The binder covered a largely helical surface of a bacterial HTH hxlR-type domain-containing protein, where aromatic and aliphatic side chains lay among charged and polar ones. It was an 84-residue minibinder that presented two helices to this surface. All structures and outcomes described here were computed from models of the complex, and none was measured.

Target sequence: MSENSQTSVGRMVESIIGCKWSLSVLQLIRNGTNRPGEIQRQVEGLTTKVLNERLNKLHRFGIIQKEVFPETPPHVEYHFTSFGRRFLEIIDVVEKVQAELNDNQE

Starting binder sequence: SAELRRRRNPVLGRLMAYLLRLFARLEELADRIERAEDEGSEGGQREAAALRRQTAAAQREAIRVLRRIMPELEQILREQRAQQ

The predicted pose of the binder on its target:
Amino acid sequence: MSENSQTSVGRMVESIIGCKWSLSVLQLIRNGTNRPGEIQRQVEGLTTKVLNERLNKLHRFGIIQKEVFPETPPHVEYHFTSFGRRFLEIIDVVEKVQAELNDNQE
Amino acid sequence: SAELRRRRNPVLGRLMAYLLRLFARLEELADRIERAEDEGSEGGQREAAALRRQTAAAQREAIRVLRRIMPELEQILREQRAQQ
């Protein structure tokens, strides 16, 4: 339960991002699932309210940018900024470190 | 072993804490920009522009911190693999 620097690194990243769904949301957008409705359907337990809060926070950080298409009905897409793509690099490394350390803790 | 090496790397801990503060600043700047633009005045527009320059500077600093953090994390993985 109590983890030292590994837990601290993971919690710092989660604090910046907000919660575990933020990582799932980022991965979906990376893989081309970038409309809010599509994202919501692919993450079990994710409410529209929580998704919107996460997307807004990522947008306010400058990690993603919002594109609005004035269609009928209008739709929204999210895309990574150049800053956001660099942030994903650290997420990738953190996930690798976490996965390898979990394998060693049985 | 991996936990002990992580406990001996206070530089990584400080860099991660600094990155967290940079993201908190980005959120604060976003709030201030929104308020400045909501005024609808020329002064508000000038303030928002200055805040956007501060946002870009904070983002550049976050990238510099990321560049320092990544080798430390990759070294942890390399050391763990060598223990197999």
């Amino acid at each position: 339960m109590s983890e030292n620097s590994q837990t601290s690194v993971g919690r710092m990243v989660e604090s910046i991002i907000g919660c575990k769904w933020s990582l799932s949301v980022l991965q979906l957008i990376r893989n081309g699932t970038n409309r809010p409705g599509e994202i919501q359907r692919q993450v079990e337990g994710l409410t529209t309210k929580v998704l919107n809060e996460r997307l807004n926070k990522l947008h306010r950080f400058g990690i993603i940018q919002k594109e609005v298409f004035p269609e009928t009905p209008p739709h929204v897409e999210y895309h990574f900024t150049s800053f956001g793509r660099r942030f994903l690099e650290i997420i990738d490394v953190v996930e690798k470190v976490q996965a390898e350390l979990n394998d060693n803790q049985e | 072993s991996a936990e002990l090496r992580r406990r001996r790397n206070p530089v990584l801990g400080r860099l991660m804490a600094y990155l967290l503060r940079l993201f908190a600043r980005l959120e604060e700047l976003a709030d201030r920009i929104e308020r400045a633009e909501d005024e609808g005045s020329e002064g508000g527009q000038r303030e928002a522009a200055a805040l956007r320059r501060q946002t870009a500077a904070a983002q550049r600093e976050a990238i510099r911190v990321l560049r320092r953090i990544m080798p430390e994390l990759e070294q942890i993985l390399r050391e763990q693999r060598a223990q197999q």

At the start, the binder's first helix ran from target M12 and I16 past F61 to R60, while its second lay against target F83, R86, F87 and I90. Each round compared a variant with the parent, the best design up to that point. Mutations always refer to the binder.

## Round 1: F23M

With F23M, predicted binding remained about level with the parent's. In the first helix, binder F23 had nestled among target I16, F61, F83 and F87, of which methionine retained F61 and F87. A flexible nonpolar chain apparently filled enough of this hydrophobic patch to stand in for the ring, but the parent was kept.

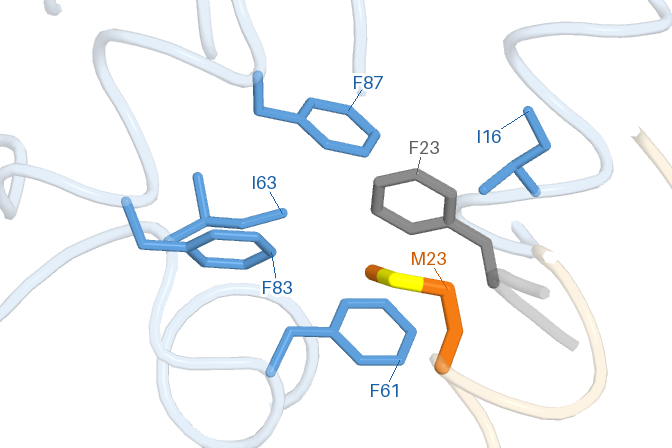
F23M is shown with the old side chain in gray, the new one in orange, and target I16, F61, I63, F83 and F87 in blue. Here and below, any dashes link polar atoms that lie close in one sampled model; some don't hold up in repeat predictions, and the text doesn't count them.

## Round 2: I63S

What I63S did to predicted binding was weaken it severely. Binder I63, in the second helix, had rested against target F83 and R86, and the serine variant could not be placed reliably. Small and polar, serine probably failed to cover the aromatic ring and the aliphatic stem of the arginine.

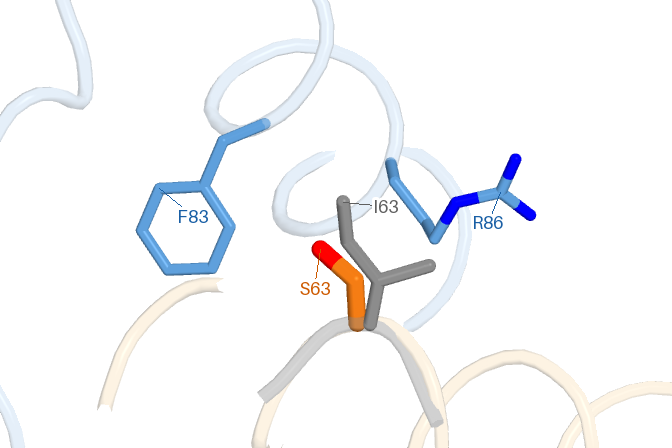
I63S is shown beside target F83 and R86.

## Round 3: F23L, E27W, A62I and R81N

Following F23L, E27W, A62I and R81N, the modelled complex was far less stable. Binder F23 had occupied the hydrophobic patch, E27 had grazed target K57, R60 and F61, A62 had met target F83, and R81 had lacked a lasting partner. No dependable arrangement emerged. Crowding by tryptophan or isoleucine was plausible, although no mutation could be blamed individually.

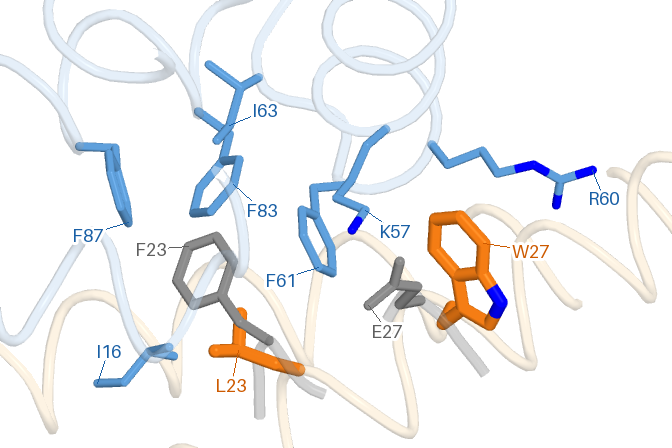
F23L and E27W are shown with target I16, K57, R60, F61, F83 and F87.

## Round 4: Q59S

In brief, the prediction for Q59S was far worse. From the second helix, binder Q59 had hydrogen-bonded to the backbone of target F61 while leaning on target F83. Serine can also form hydrogen bonds, but it was probably too short to span this gap, and the binder's position became uncertain.

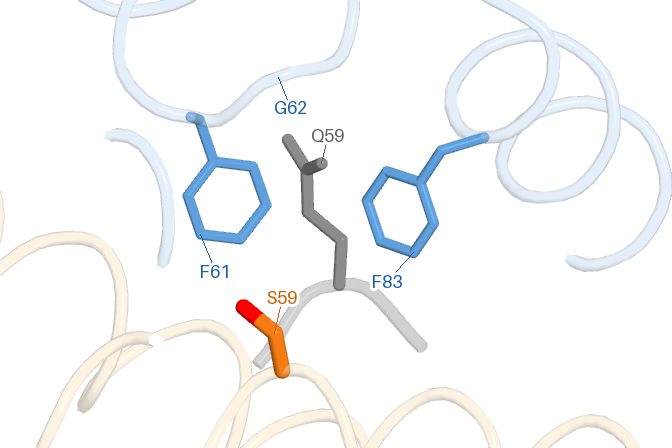
Q59S is shown near target F61, G62 and F83.

## Round 5: L26W

With L26W, computed binding deteriorated sharply relative to the parent. Binder L26 had fitted against target F61 and F83 from the first helix, whereas the variant found no convincing fit. Since tryptophan is also hydrophobic, the likely difficulty was accommodating its broad, rigid indole beside those rings.

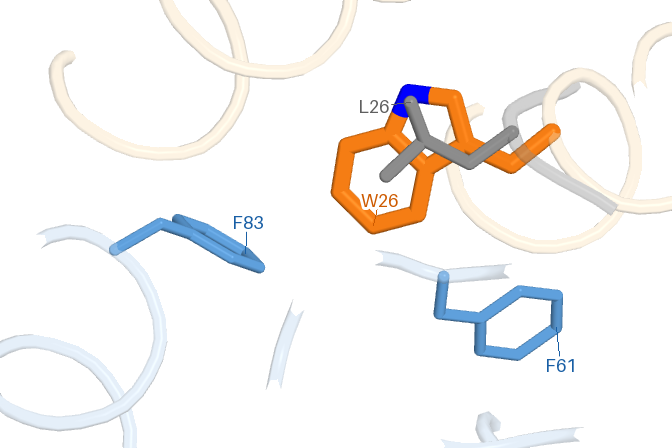
L26W is shown against target F61 and F83.

## Round 6: A2Y, E3D, I63V and E74D

The predicted effect of A2Y, E3D, I63V and E74D was to leave binding much as it was. Near the binder's N-terminus, Y2 made fuller contact with target L101 than alanine had, and D3 reached target Q6. Binder position 74 remained without a regular partner. V63 preserved the packing against target F83 and R86, suggesting that a smaller branched hydrocarbon could serve where serine had not. None of these mutations was carried forward.

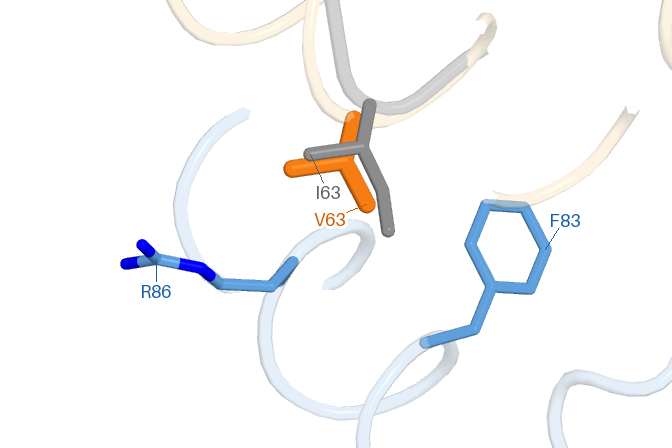
I63V is shown beside target F83 and R86.

## Round 7: E27Q and Q80I

After E27Q and Q80I, the complex was predicted to be much less stable. Binder E27 had only skirted the region around target R60, and Q80, late in the second helix, had brushed target L101 and N104. Losing a negative charge near target K57 and R60 may have mattered, but such light contacts did not explain why the variant lacked a well-defined position.

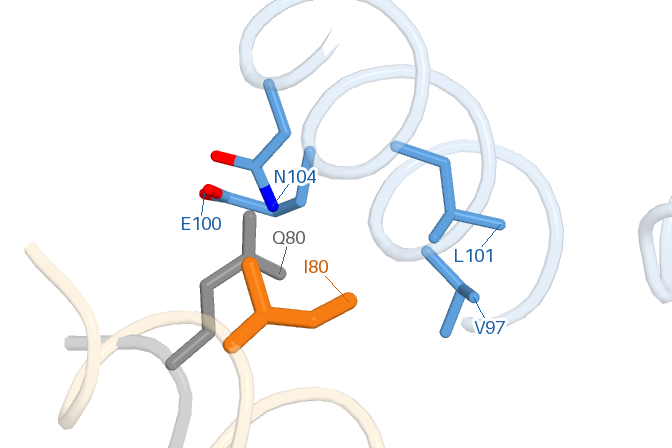
Q80I is shown with target V97, E100, L101 and N104.

## Round 8: L20R

In a word, the computed verdict on L20R was better. Binder L20, in the first helix, had lain against target S15 and I16. Arginine kept that packing and added a hydrogen bond to the serine. Its hydrocarbon stem and polar tip seemed well matched to a place where a nonpolar side chain adjoined a hydroxyl. This variant became the parent.

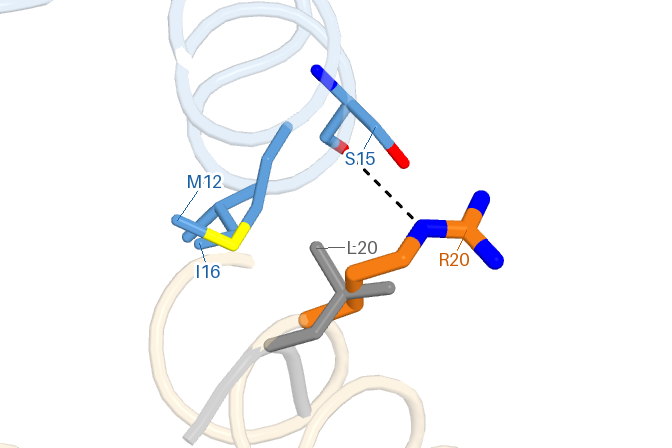
L20R is shown with target M12, S15 and I16.

## Round 9: L66F and M70A

With L66F and M70A, predicted binding improved greatly over the new parent. In the second helix, binder L66 had touched target F87 and I90, and phenylalanine extended that contact to target M12 and I91. Binder M70 had packed against target I90 and V93, whereas alanine only skimmed target V93, V94 and V97. Elsewhere, binder E27 lost its packing against target R60.

The aromatic ring probably filled the hydrophobic surface more completely, perhaps helped by the room left one helical turn away, but the mutations were not tested apart. Both were carried forward.

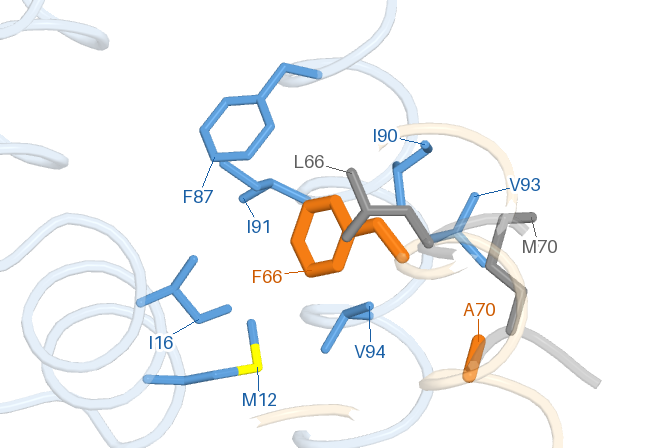
L66F and M70A are shown among target M12, F87, I90, I91, V93 and V94.

## Round 10: A70F and I76R

What A70F and I76R did to modelled binding was weaken it. Binder F70 settled against target V93, and F66 gained contact with target I16, while R76 lost the faint touch that isoleucine had made with target L101. The added packing evidently did not ensure a gain, and the contacts left the cause of the decline unclear.

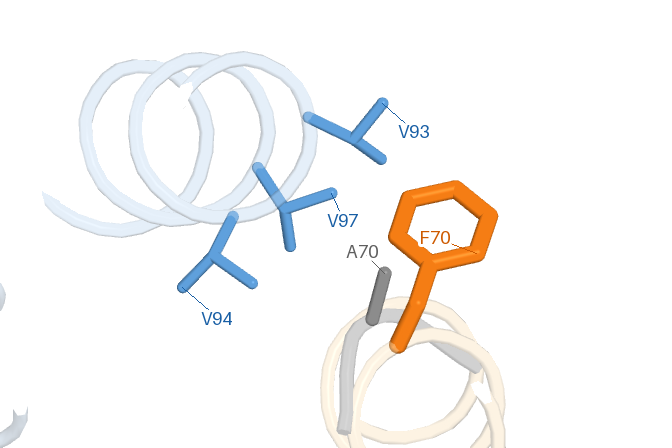
A70F is shown beside target V93, V94 and V97.

## Round 11: E27R, A30G, A62K and E74R

Following E27R, A30G, A62K and E74R, the computed complex was far less stable. In this parent, binder E27 had formed a salt bridge and a backbone hydrogen bond with target R60. Binder A30, A62 and E74 had packed against target R60, F83 and V97, respectively. The variant had no trustworthy placement. Repulsion from target R60, a helix loosened by glycine and a lysine pressed against an aromatic ring were all possible causes.

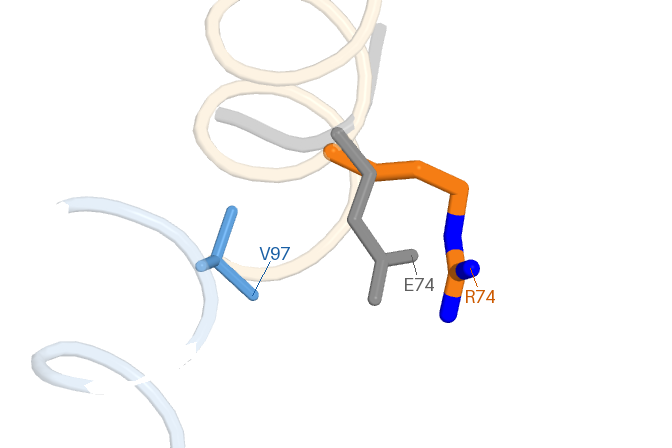
E74R is shown near target V97, with the variant laid onto the parent's pose.

## Round 12: L19K and E34W

Put briefly, L19K with E34W was predicted to be much worse. In the first helix, binder L19 had covered target I16, and E34 had scarcely reached target R60. The model could not settle on a bound arrangement. Burying a lysine charge against isoleucine may have been costly, although replacing an acid near the arginine could also have contributed.

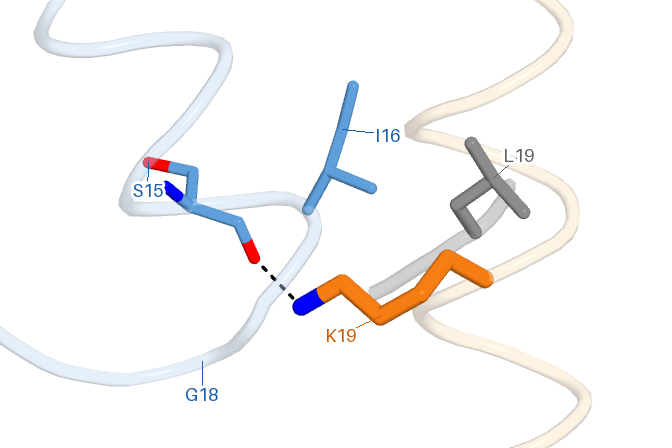
L19K is shown with target S15, I16 and G18.

## Round 13: E27Y and Q59M

For E27Y and Q59M, expected binding fell far below the parent's. Tyrosine could not reproduce the salt bridge from binder E27 to target R60, and methionine lacked the amide with which Q59 had bonded to the backbone of target F61. Either loss might have accounted for the absence of a reliable bound structure.

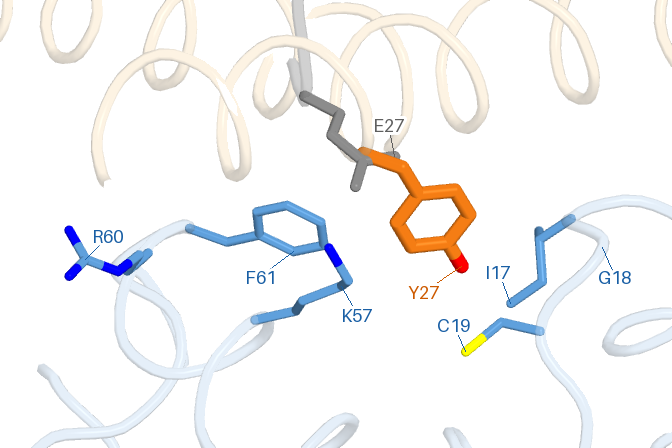
E27Y is shown with target I17, G18, C19, K57, R60 and F61.

## Round 14: M16I

The effect of M16I was to leave predicted binding essentially as it was. Binder M16, in the first helix, had contacted target M12 and I16. Isoleucine held only target M12, while binder L15 gained contact with target I90. The site seemed to accept either nonpolar shape, and the parent kept its methionine.

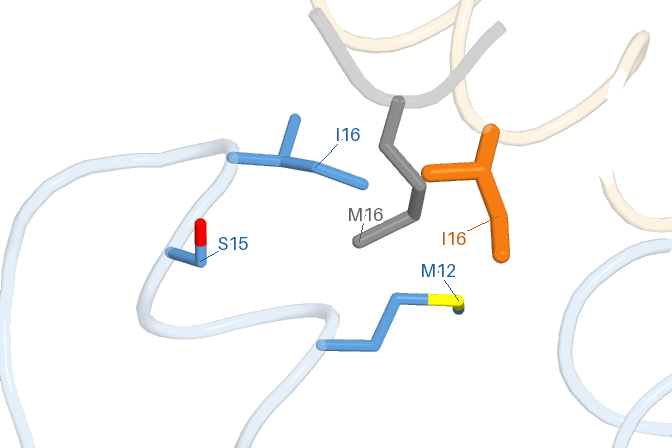
M16I is shown beside target M12, S15 and I16.

## Round 15: Q59F

After Q59F, the modelled complex was much less stable. Phenylalanine might have suited neighbouring target F83, but its side chain could not replace the hydrogen bond to the backbone of target F61, and no secure placement was found. Together with the serine and methionine variants, this suggested that binder position 59 needed both reach and a polar tip.

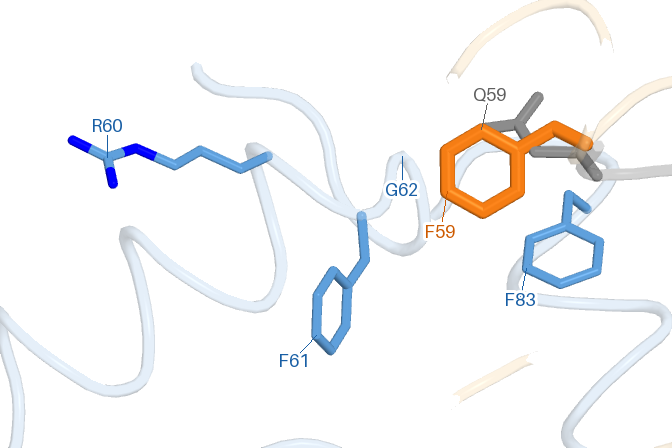
Q59F is shown with target R60, F61, G62 and F83.

## Round 16: R5K, R67Y, L73I and R81K

The computed verdict on R5K, R67Y, L73I and R81K was far worse. The binder shifted on the target, and K5 lost the hydrogen bond that arginine had made to target Q105. Binder Y67 stayed against target I90, while position 73 exchanged target V97 and L101 for V94. Binder position 81, previously just within reach of target E100 and N104, now met target L101 and Q105, and binder E27 regained packing against target R60. The altered seating presumably fitted less well, but its cause was not isolated.

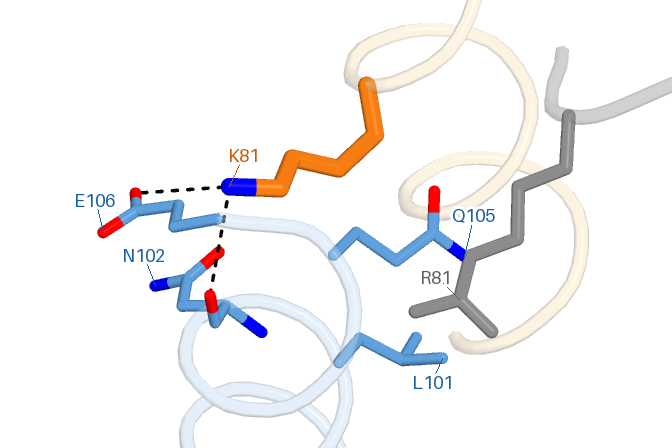
R81K is shown with target L101, N102, Q105 and E106, with the old binder laid onto the new pose.

## Round 17: F23Y and L73F

With F23Y and L73F, predicted binding deteriorated steeply. Binder F23 had been surrounded by target I16, I17, F61, F83 and F87, and L73 had lain on target V97 and L101. The variant's position was unresolved. A hydroxyl may have been unwelcome in the nonpolar patch that had tolerated methionine, or the ring at position 73 may have been too bulky.

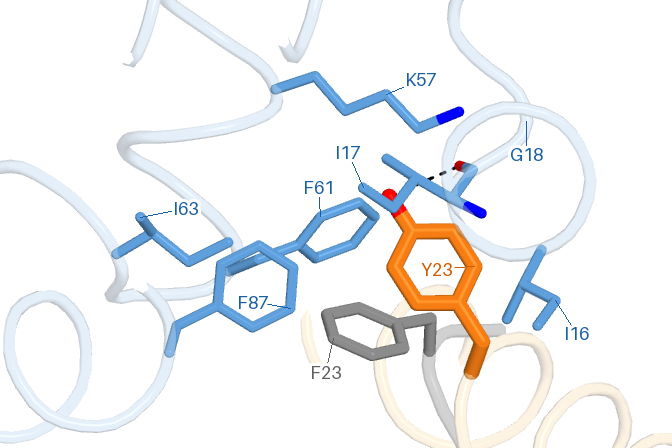
F23Y is shown among target I16, I17, F61, I63 and F87.

## Round 18: R8F, A30I, R67G and A70M

What R8F, A30I, R67G and A70M did to predicted binding was strengthen it. Binder R8 had lacked a consistent partner, but phenylalanine lay across target V94, V97, Q98 and L101. Nearby, binder R5 now packed against target L101 and hydrogen-bonded to its backbone and to target N102. Binder I30 added target F61 to the contact alanine had made with target R60.

In the second helix, G67 gave up target I90 and only grazed target R86, while the restored M70 covered target E89, I90 and V93. Broader nonpolar coverage was a plausible reason for the gain, though no single mutation could be credited. All were retained.

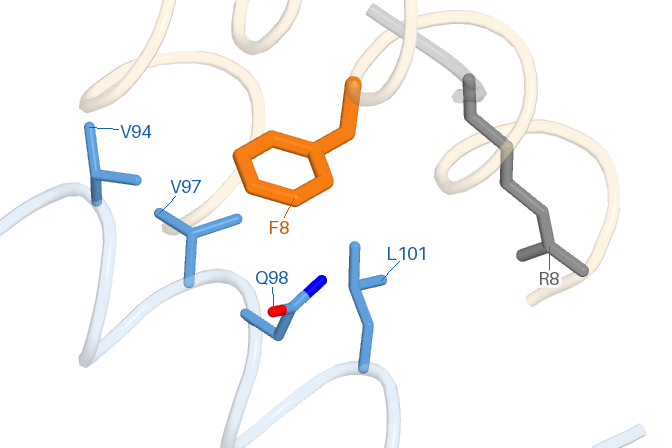
R8F is shown against target V94, V97, Q98 and L101, with the old binder laid onto the new pose.

## The resulting interface

The best design was that of round 18, which differed from the start by R8F, L20R, A30I, L66F and R67G. Its predicted binding was far better than that of the starting design, and its interface was modelled with confidence.

Final binder sequence: SAELRRRFNPVLGRLMAYLRRLFARLEELIDRIERAEDEGSEGGQREAAALRRQTAAAQREAIRVFGRIMPELEQILREQRAQQ

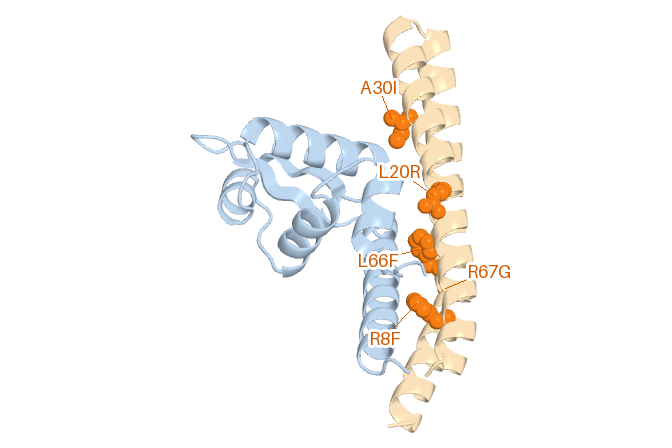
The whole final complex is shown with the target in pale blue, the binder in pale orange and the side chains that differ from the start as orange spheres.

The predictions favored a closely fitted nonpolar core over target I16, F61, F83, F87 and I90. On the binder, this meant phenylalanine or methionine at 23, leucine at 26, and isoleucine or perhaps valine at 63, supported by L19 and A62. The higher-ranked combinations added phenylalanine at 66 and 8 and isoleucine at 30, while M70, L73 and L77 continued the contact along the target helix.

Among polar groups, the predictions most clearly favored binder Q59, whose amide reached the backbone of target F61. Arginine was preferred to leucine at 20, although its hydrogen bond to target S15 did not persist in the final model. Acids suited the neighbourhood of target R60, where binder D31 and E34 formed the final salt bridges. Every variant replacing binder E27 fared badly, though each also carried other mutations.

The clearest things to avoid were serine at binder position 63, tryptophan at 26 and loss of the glutamine at 59. Less certainly, the predictions also disfavored charges or hydroxyls within the hydrophobic core and positive charge facing target R60.